Designing an antibody against a bacterial acylphosphatase

A tryptophan on a helix is the landmark of this site on bacterial acylphosphatase, with a glycine-rich loop and a methionine-bearing loop nearby. The binder is an antibody Fv.

Target sequence: MDSEKRYRAKIYGVVQGVGFRWFVQREARKKGIKGYVKNLGDGSVEVCAQGEPKNIQNFIDILKEGPPMSIVSKVEIEQIEPTDEFKDFEIRF

Starting design: VH: DVQLKQSGPGLVQPSQSLSITCTVSGFSLTDYVIHWVRQSPGKGLEWLGVIYIGGKTIYNAAFISRLTISKDNSKSQVFFKMNSLQANDTGIYYCGRTDDSGDIEYWGQGTSVTVSS VL: DIQMTQTTSSLSASLGDRVTISCRASQDVKEWLNWYQQKPDGTVKLLIYYADDLLSGVPSRFSGSGSGTDYSLTISNLEQEDIATYFCQQRNSLPLTFGGGTKLEIK

Co-folded model of the target and the binder:
């Protein structure tokens, strides 16, 4: 009943072309997180993530570090209402 | 089709500069990172540096004093310049594009460089 | 810098054999480990990334394994086209570094 939490994160830095989206999808699936990741036109990465509170917090901590060769300079996080729209974690274009 | 086509000289005199142009097609330099790697008889495969999408560069510390990587997105070209070549810089120089996992998947045909005295 | 060591520089095997090529890192590379194939004509191909993930289009007879500092590439049912030099490469930290290579020949 204390159900899933949903967040939208915008990740700034040197984060495109470094395997960030692949890394995020892999980590999300390991933690049972649903949602998506996509590159934005301003060079940032957007992540929408929904899951159990403990798992989602661990996932957010991983986003702040990023994969090797990335440089994460800022993460903006907004909590939003959970939905039933996600079945898995996907890379969007 | 993703292609990286390399130019540049085959024979270089000691202490001269090497310039290689990597011309890309099938993708935009605004979307993908380009690495440079060389292969030499003495040192094998060595990573030289990277130019990120936004133009930031990171160089292998062993080469940072004499290496410059730059690009022109509108011409689909990446430029490699290395100064003060010596005999142990002889080898094959490659540009390479990353895939979605961030690993170098697509390689240019290589530029063979010989430094003779 | 992370040193990558492939102690076997040359390996000879028969068609149909199962071969294993080893790679050791000087420190933990956290499975950020790739395998490349370089054919005799100089062509370089990525085979495996993140220790055990097969690149699309790579035959399933190739597999990767390992963790920490010790990694392996296994080729089952060796075929003539597998004549090449195989390199490991770490991407855990910059500079990216490569093993010295293992040249595979068929008897």
């Amino acid at each position: 009943m204390d159900s899933e939490k949903r967040y939208r994160a915008k990740i700034y830095g040197v984060v495109q072309g470094v395997g960030f989206r692949w890394f995020v999808q892999r980590e999300a699936r390991k933690k049972g997180i649903k949602g998506y990741v996509k590159n934005l036109g301003d060079g940032s990465v957007e992540v929408c993530a929904q899951g159990e509170p403990k798992n989602i917090q661990n996932f957010i901590d991983i986003l702040k570090e990023g994969p090797p060769m990335s440089i994460v300079s800022k993460v903006e996080i907004e909590q939003i209402e959970p939905t039933d729209e996600f079945k898995d974690f996907e890379i969007r274009f | 089709d993703v292609q990286l086509k390399q130019s540049g000289p085959g024979l270089v005199q000691p202490s001269q500069s090497l310039s290689i142009t990597c011309t890309v097609s099938g993708f935009s330099l605004t979307d993908y990172v380009i690495h440079w790697v060389r292969q030499s008889p003495g040192k094998g495969l060595e990573w030289l540096g990277v130019i990120y999408i936004g133009g930031k560069t990171i160089y292998n510390a062993a080469f940072i004093s004499r290496l410059t990587i730059s690009k022109d997105n509108s011409k689909s070209q990446v430029f490699f310049k290395m100064n003060s070549l010596q005999a142990n810089d002889t080898g094959i120089y490659y540009c390479g594009r990353t895939d979605d996992s961030g690993d170098i998947e697509y390689w240019g045909q290589g530029t063979s460089v010989t430094v003779s005295s | 810098d992370i040193q990558m060591t492939q102690t076997t520089s040359s390996l000879s095997a028969s068609l149909g054999d199962r071969v294993t090529i080893s790679c050791r890192a000087s420190q933990d590379v956290k499975e950020w480990l790739n395998w490349y194939q370089q054919k005799p004509d100089g062509t370089v191909k990525l085979l495996i990334y993140y220790a055990d993930d097969l690149l699309s289009g790579v035959p399933s007879r190739f597999s990767g394994s390992g963790s920490g500092t010790d990694y392996s590439l296994t080729i089952s049912n060796l075929e003539q086209e597998d004549i090449a030099t195989y390199f490991c490469q770490q991407r855990n930290s910059l500079p990216l570094t490569f093993g010295g290579g293992t040249k595979l020949e068929i008897k």

Numbering is sequential along each chain. Antibody residues are marked heavy or light, and all others belong to the target. Every structure and binding change here is a computed prediction, untested in the lab. Each candidate is built from and compared with the current lead, initially the starting design.

1. Q: What happens with heavy Y52->V and light D53->S? A: The candidate is expected to be a much weaker binder. Heavy Y52 lies against V14, V18 and M69 and hydrogen-bonds to the M69 backbone, while light D53 only grazes W22. The mutant cannot be placed reliably, but losing the tyrosine's ring and hydroxyl is the likelier cause.

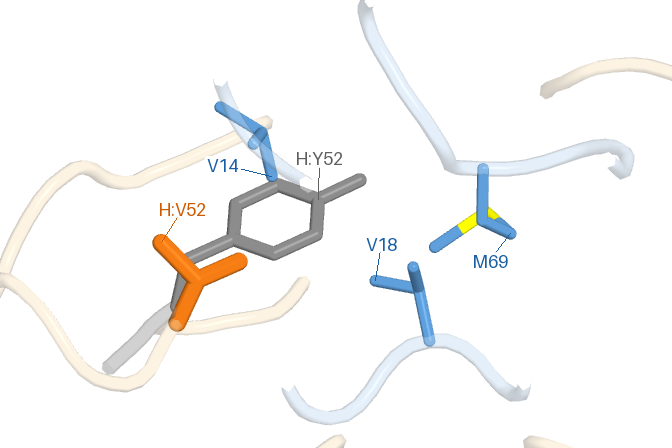
Heavy Y52->V near target V14, V18 and M69, with the old side chain gray, the new one orange and target residues blue. Here and below, any dashes link polar atoms that lie close in one sampled model; the discussion ignores those that don't recur across predictions.

2. Q: How about heavy Y52->L, I53->R and G102->I with light L94->W? A: A far weaker binder is expected. Heavy L52 only brushes V14 and Q16, heavy H35 and V50 leave M69, and heavy T98 loses its hydrogen bond to the G17 backbone. New hydrogen bonds from heavy R53 to Q16 and light W94 to M69, and a heavy D100 salt bridge with R21, apparently cannot compensate.

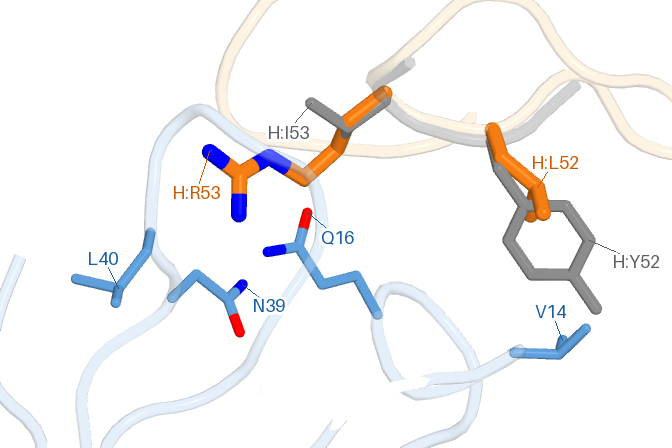
Heavy Y52->L and I53->R near V14, Q16, N39 and L40, with the old binder laid onto the new pose.

3. Q: What do heavy V33->A and light Y50->H do? A: Predicted binding is much weaker. Light H50 keeps the tyrosine's contacts with W22 and R26 and adds a hydrogen bond to R26. However, the smaller heavy A33 hardly reaches G17, and the heavy T98 hydrogen bond and heavy H35 contact with M69 disappear. A looser hold on the glycine-rich loop may be responsible.

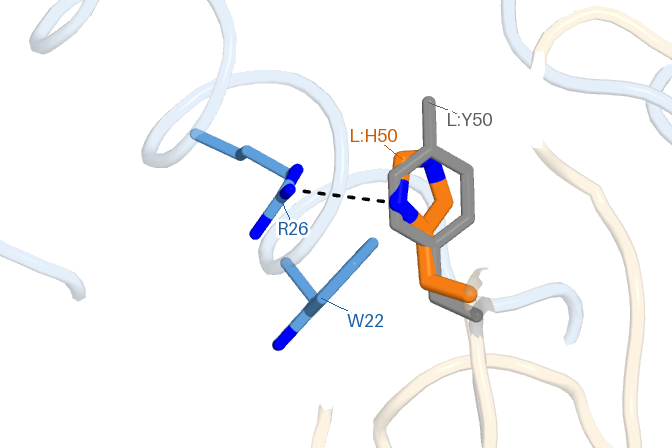
Light Y50->H beside W22 and R26.

4. Q: And light D53->E with light N92->K? A: This is expected to be a stronger binder, and it becomes the current lead. Where light D53 skims W22, the longer glutamate forms a salt bridge with R26. Light position 92 only grazes P68 before and after, so the charge pair is the likelier explanation, though neither mutation is tested alone.

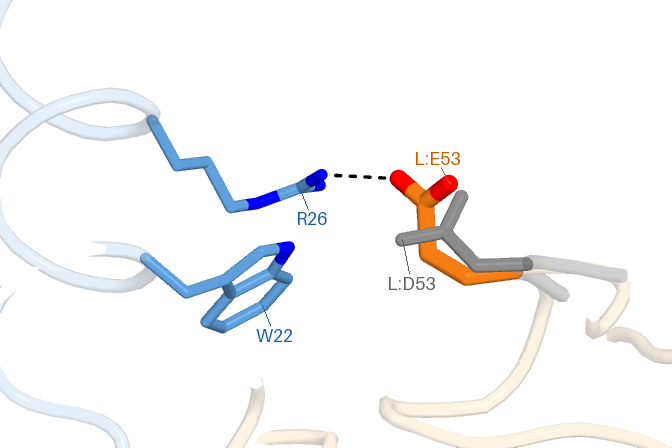
Light D53->E beside W22 and R26.

5. Q: What follows from heavy I53->L and D100->H? A: The expectation is a much weaker binder. Heavy L53 keeps the contact with Q16 and adds G17, while heavy H100 brushes G19 and W22 as the aspartate does. These contacts do not explain the drop.

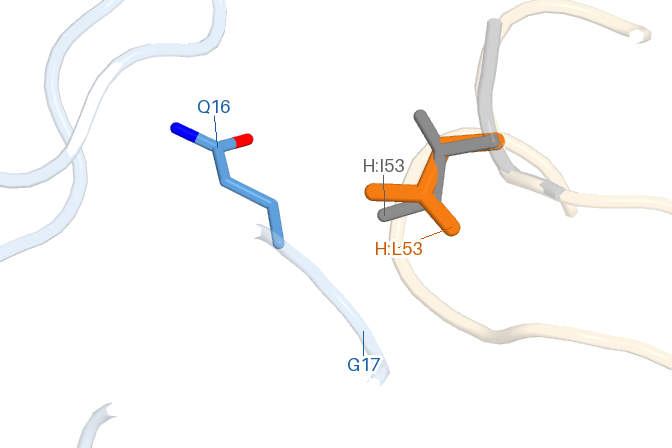
Heavy I53->L beside Q16 and G17.

6. Q: What about heavy I53->V, D99->N and D100->H with light L94->M? A: A stronger binder is expected, and this candidate becomes the current lead. Heavy H100 now rests against W22, plausibly a better partner for the indole than aspartate. Heavy V53 eases away from Q16, heavy position 99 still has no steady contact, and light M94 keeps the leucine's contact with M69, which heavy H35 loses. The histidine also appears in candidate 5, so it cannot take sole credit.

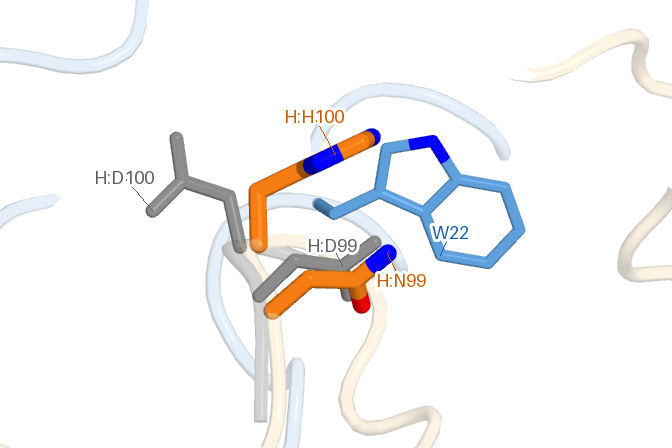
Heavy D100->H and D99->N, with target W22.

7. Q: How do heavy Y52->W and S101->D fare? A: They are expected to give a far weaker binder. No dependable pose emerges. Tryptophan is bulkier than tyrosine and lacks its hydroxyl, so it may fit poorly among V14, V18 and M69. Aspartate also puts a charge where heavy S101 meets W22.

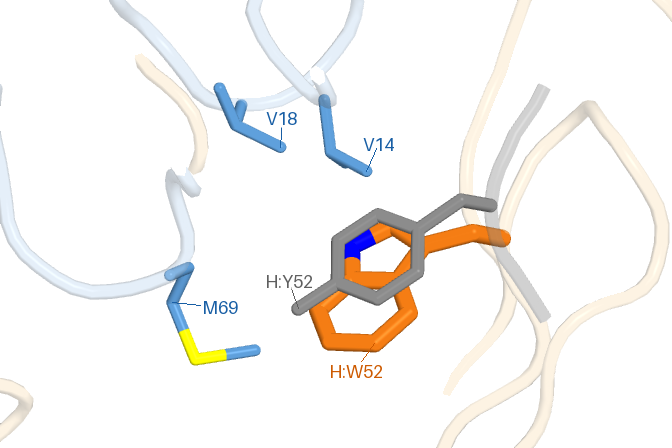
Heavy Y52->W near V14, V18 and M69.

8. Q: What comes of heavy I58->F and T98->P? A: Binding is expected to be much weaker. Heavy F58 sits against I71, which the isoleucine only grazes, and heavy H35 regains M69. But proline cannot donate the threonine's hydrogen bond to G17, heavy V33 loses G17, and heavy K56 loses I71. The losses at G17 probably outweigh the gains.

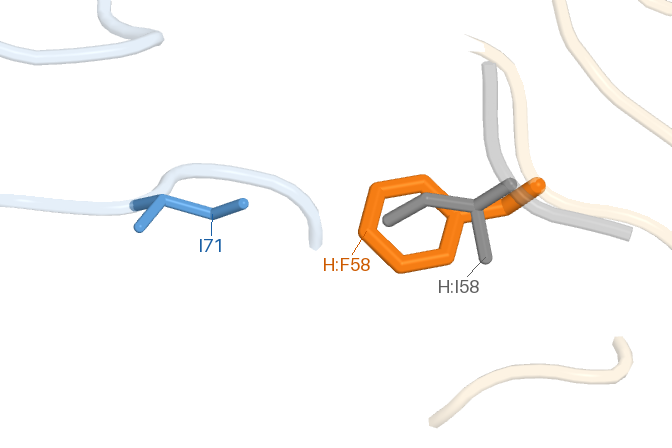
Heavy I58->F beside I71.

9. Q: What if heavy T98->V is paired with heavy S101->T? A: This candidate is expected to be a weaker binder. Heavy T101 stays against W22, as serine does. Valine resembles threonine in shape but has no hydroxyl, and the hydrogen bond to G17 goes, which suggests that the bond matters.

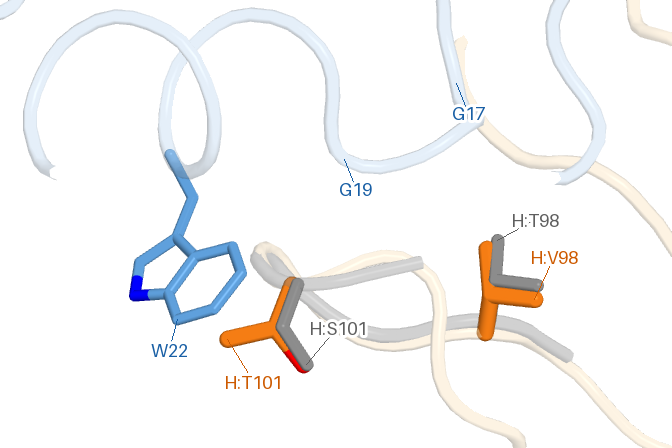
Heavy S101->T and T98->V near G17, G19 and W22.

10. Q: What is the effect of light W32->I and Y50->D? A: A much weaker binder is predicted. In the current lead, light W32 spans W22, F23, P67 and P68, and light Y50 covers W22 and R26. The mutant's pose is uncertain, but smaller side chains seem unlikely to replace these broad aromatic faces.

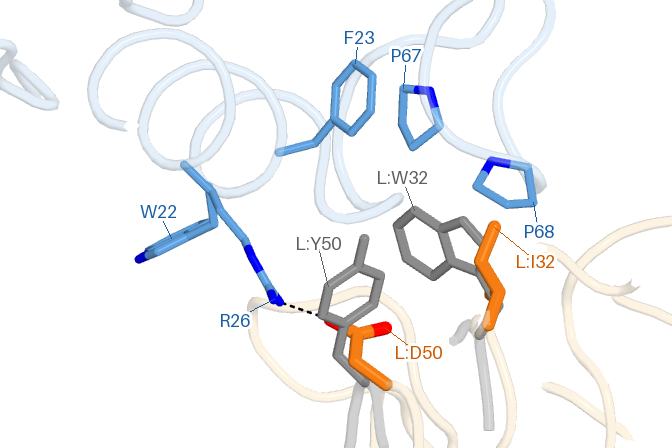
Light W32->I and Y50->D near W22, F23, R26, P67 and P68.

11. Q: And heavy D31->S, H100->F and S101->T with light E53->D? A: The candidate is expected to be about as strong a binder, so the current lead stays. Heavy F100 adds R21 and I91 to its W22 contact, heavy T101 keeps W22, and heavy position 31 still skims G17, while light R91 loses its packing against M69. Light D53 retains the R26 salt bridge, so either acid can reach in this setting. The apparent tolerance of heavy T101 points to heavy V98 as the problem in candidate 9.

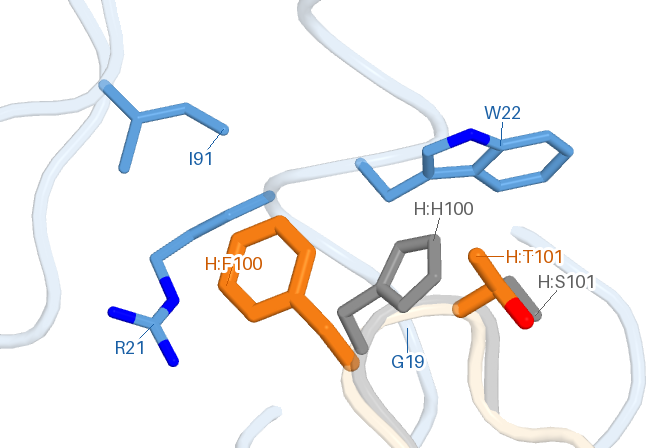
Heavy H100->F and S101->T near G19, R21, W22 and I91.

12. Q: Where do heavy V53->L, I58->S and S101->Q with light W32->Q lead? A: To what is expected to be a far weaker binder. With no reliable pose, the cause is unclear. Glutamine lacks the indole that light W32 lays across W22, F23 and the prolines, though heavy L53, shared with candidate 5, may also contribute.

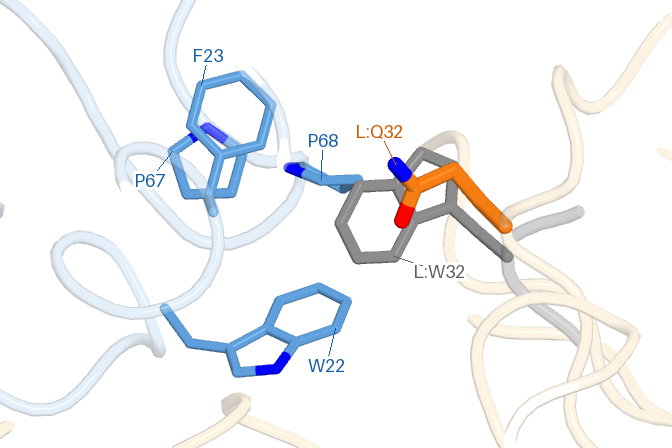
Light W32->Q near W22, F23, P67 and P68.

13. Q: What about heavy D31->N, V50->I and T98->Y with light Y50->S? A: Expected binding is much weaker. The complex cannot be modelled with confidence. Tyrosine may be too large for heavy T98's place beside G17, serine removes a ring from W22 and R26, and heavy I50 adds bulk next to M69.

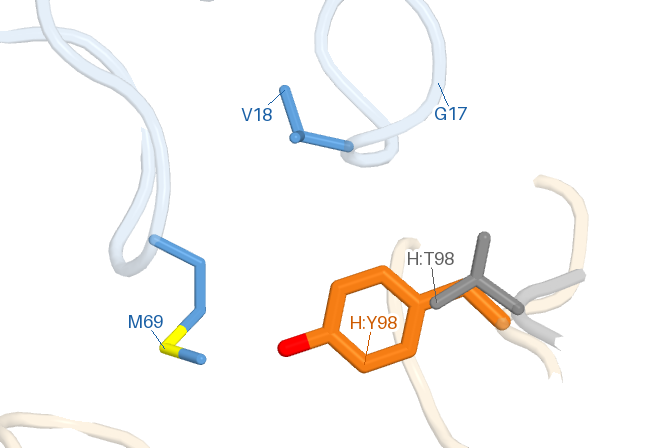
Heavy T98->Y near G17, V18 and M69.

14. Q: How do heavy G102->P and light Y50->K compare? A: The pair is expected to make a much weaker binder. No trustworthy pose results. Lysine replaces a ring with a positive charge near R26, and proline may distort the loop where heavy G102 skims V18 and G19.

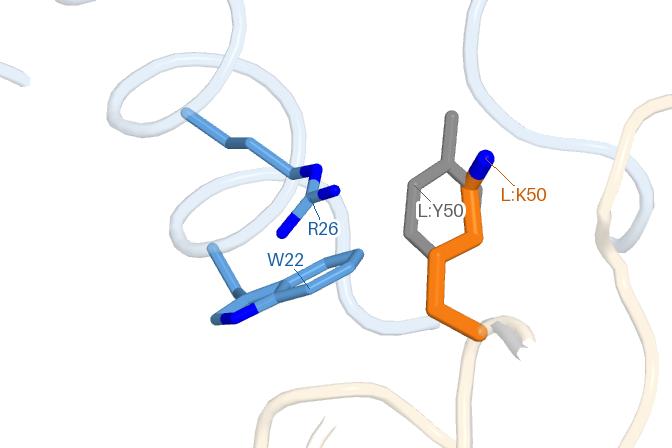
Light Y50->K near W22 and R26.

15. Q: What happens with heavy K56->N, T98->I and G102->I and light L96->Y? A: The prediction is a far weaker binder. Its pose is unresolved. Heavy I98 lacks the hydroxyl for bonding to G17, and heavy N56 may fall short of I71. Heavy I102 and light Y96 could crowd the two target loops.

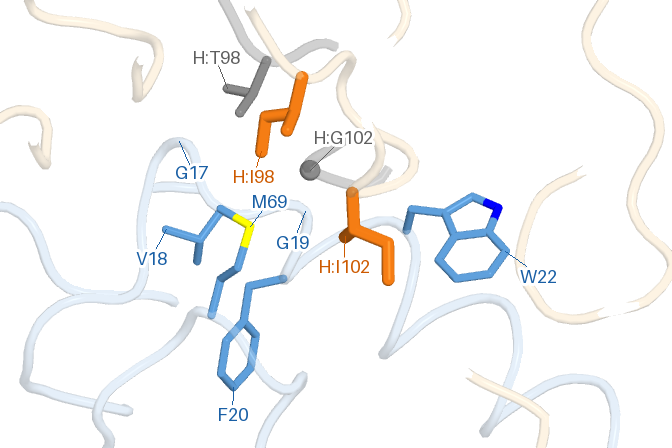
Heavy G102->I and T98->I near G17, V18, G19, F20, W22 and M69.

The best design is candidate 6, which has a confidently modelled interface and is expected to be a stronger binder than the start. It carries heavy I53->V, D99->N and D100->H and light D53->E, N92->K and L94->M.

Final design: VH: DVQLKQSGPGLVQPSQSLSITCTVSGFSLTDYVIHWVRQSPGKGLEWLGVIYVGGKTIYNAAFISRLTISKDNSKSQVFFKMNSLQANDTGIYYCGRTNHSGDIEYWGQGTSVTVSS VL: DIQMTQTTSSLSASLGDRVTISCRASQDVKEWLNWYQQKPDGTVKLLIYYADELLSGVPSRFSGSGSGTDYSLTISNLEQEDIATYFCQQRKSMPLTFGGGTKLEIK

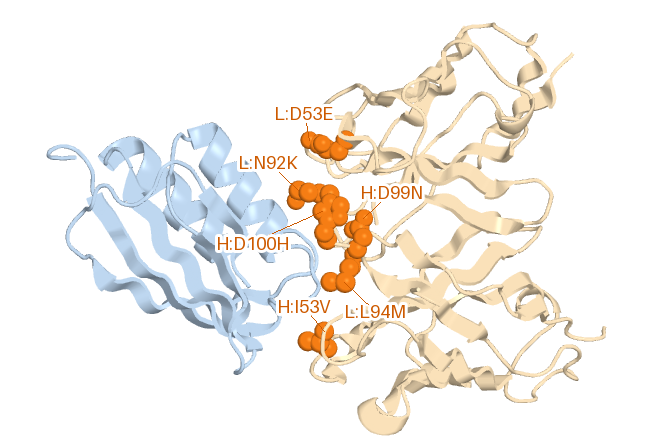
The final complex, with the target pale blue, the binder pale orange and side chains that differ from the start as orange spheres.

The predictions favor rings around W22, from light W32, Y49 and Y50 and histidine or phenylalanine at heavy 100, plus an acid at light 53 that reaches R26. Around M69 they favor tyrosine at heavy 52, nonpolar side chains at heavy 50 and light 94, and light R91 bonding to the P68 backbone. G17 appears to want valine at heavy 33 and threonine's hydroxyl at heavy 98.

They disfavor replacing heavy Y52, heavy T98, light W32 or light Y50, enlarging heavy G102, and placing leucine at heavy 53, although each is tested only alongside other mutations. Added contacts do not appear to make up for losing the hydrogen bonds to the target's backbone.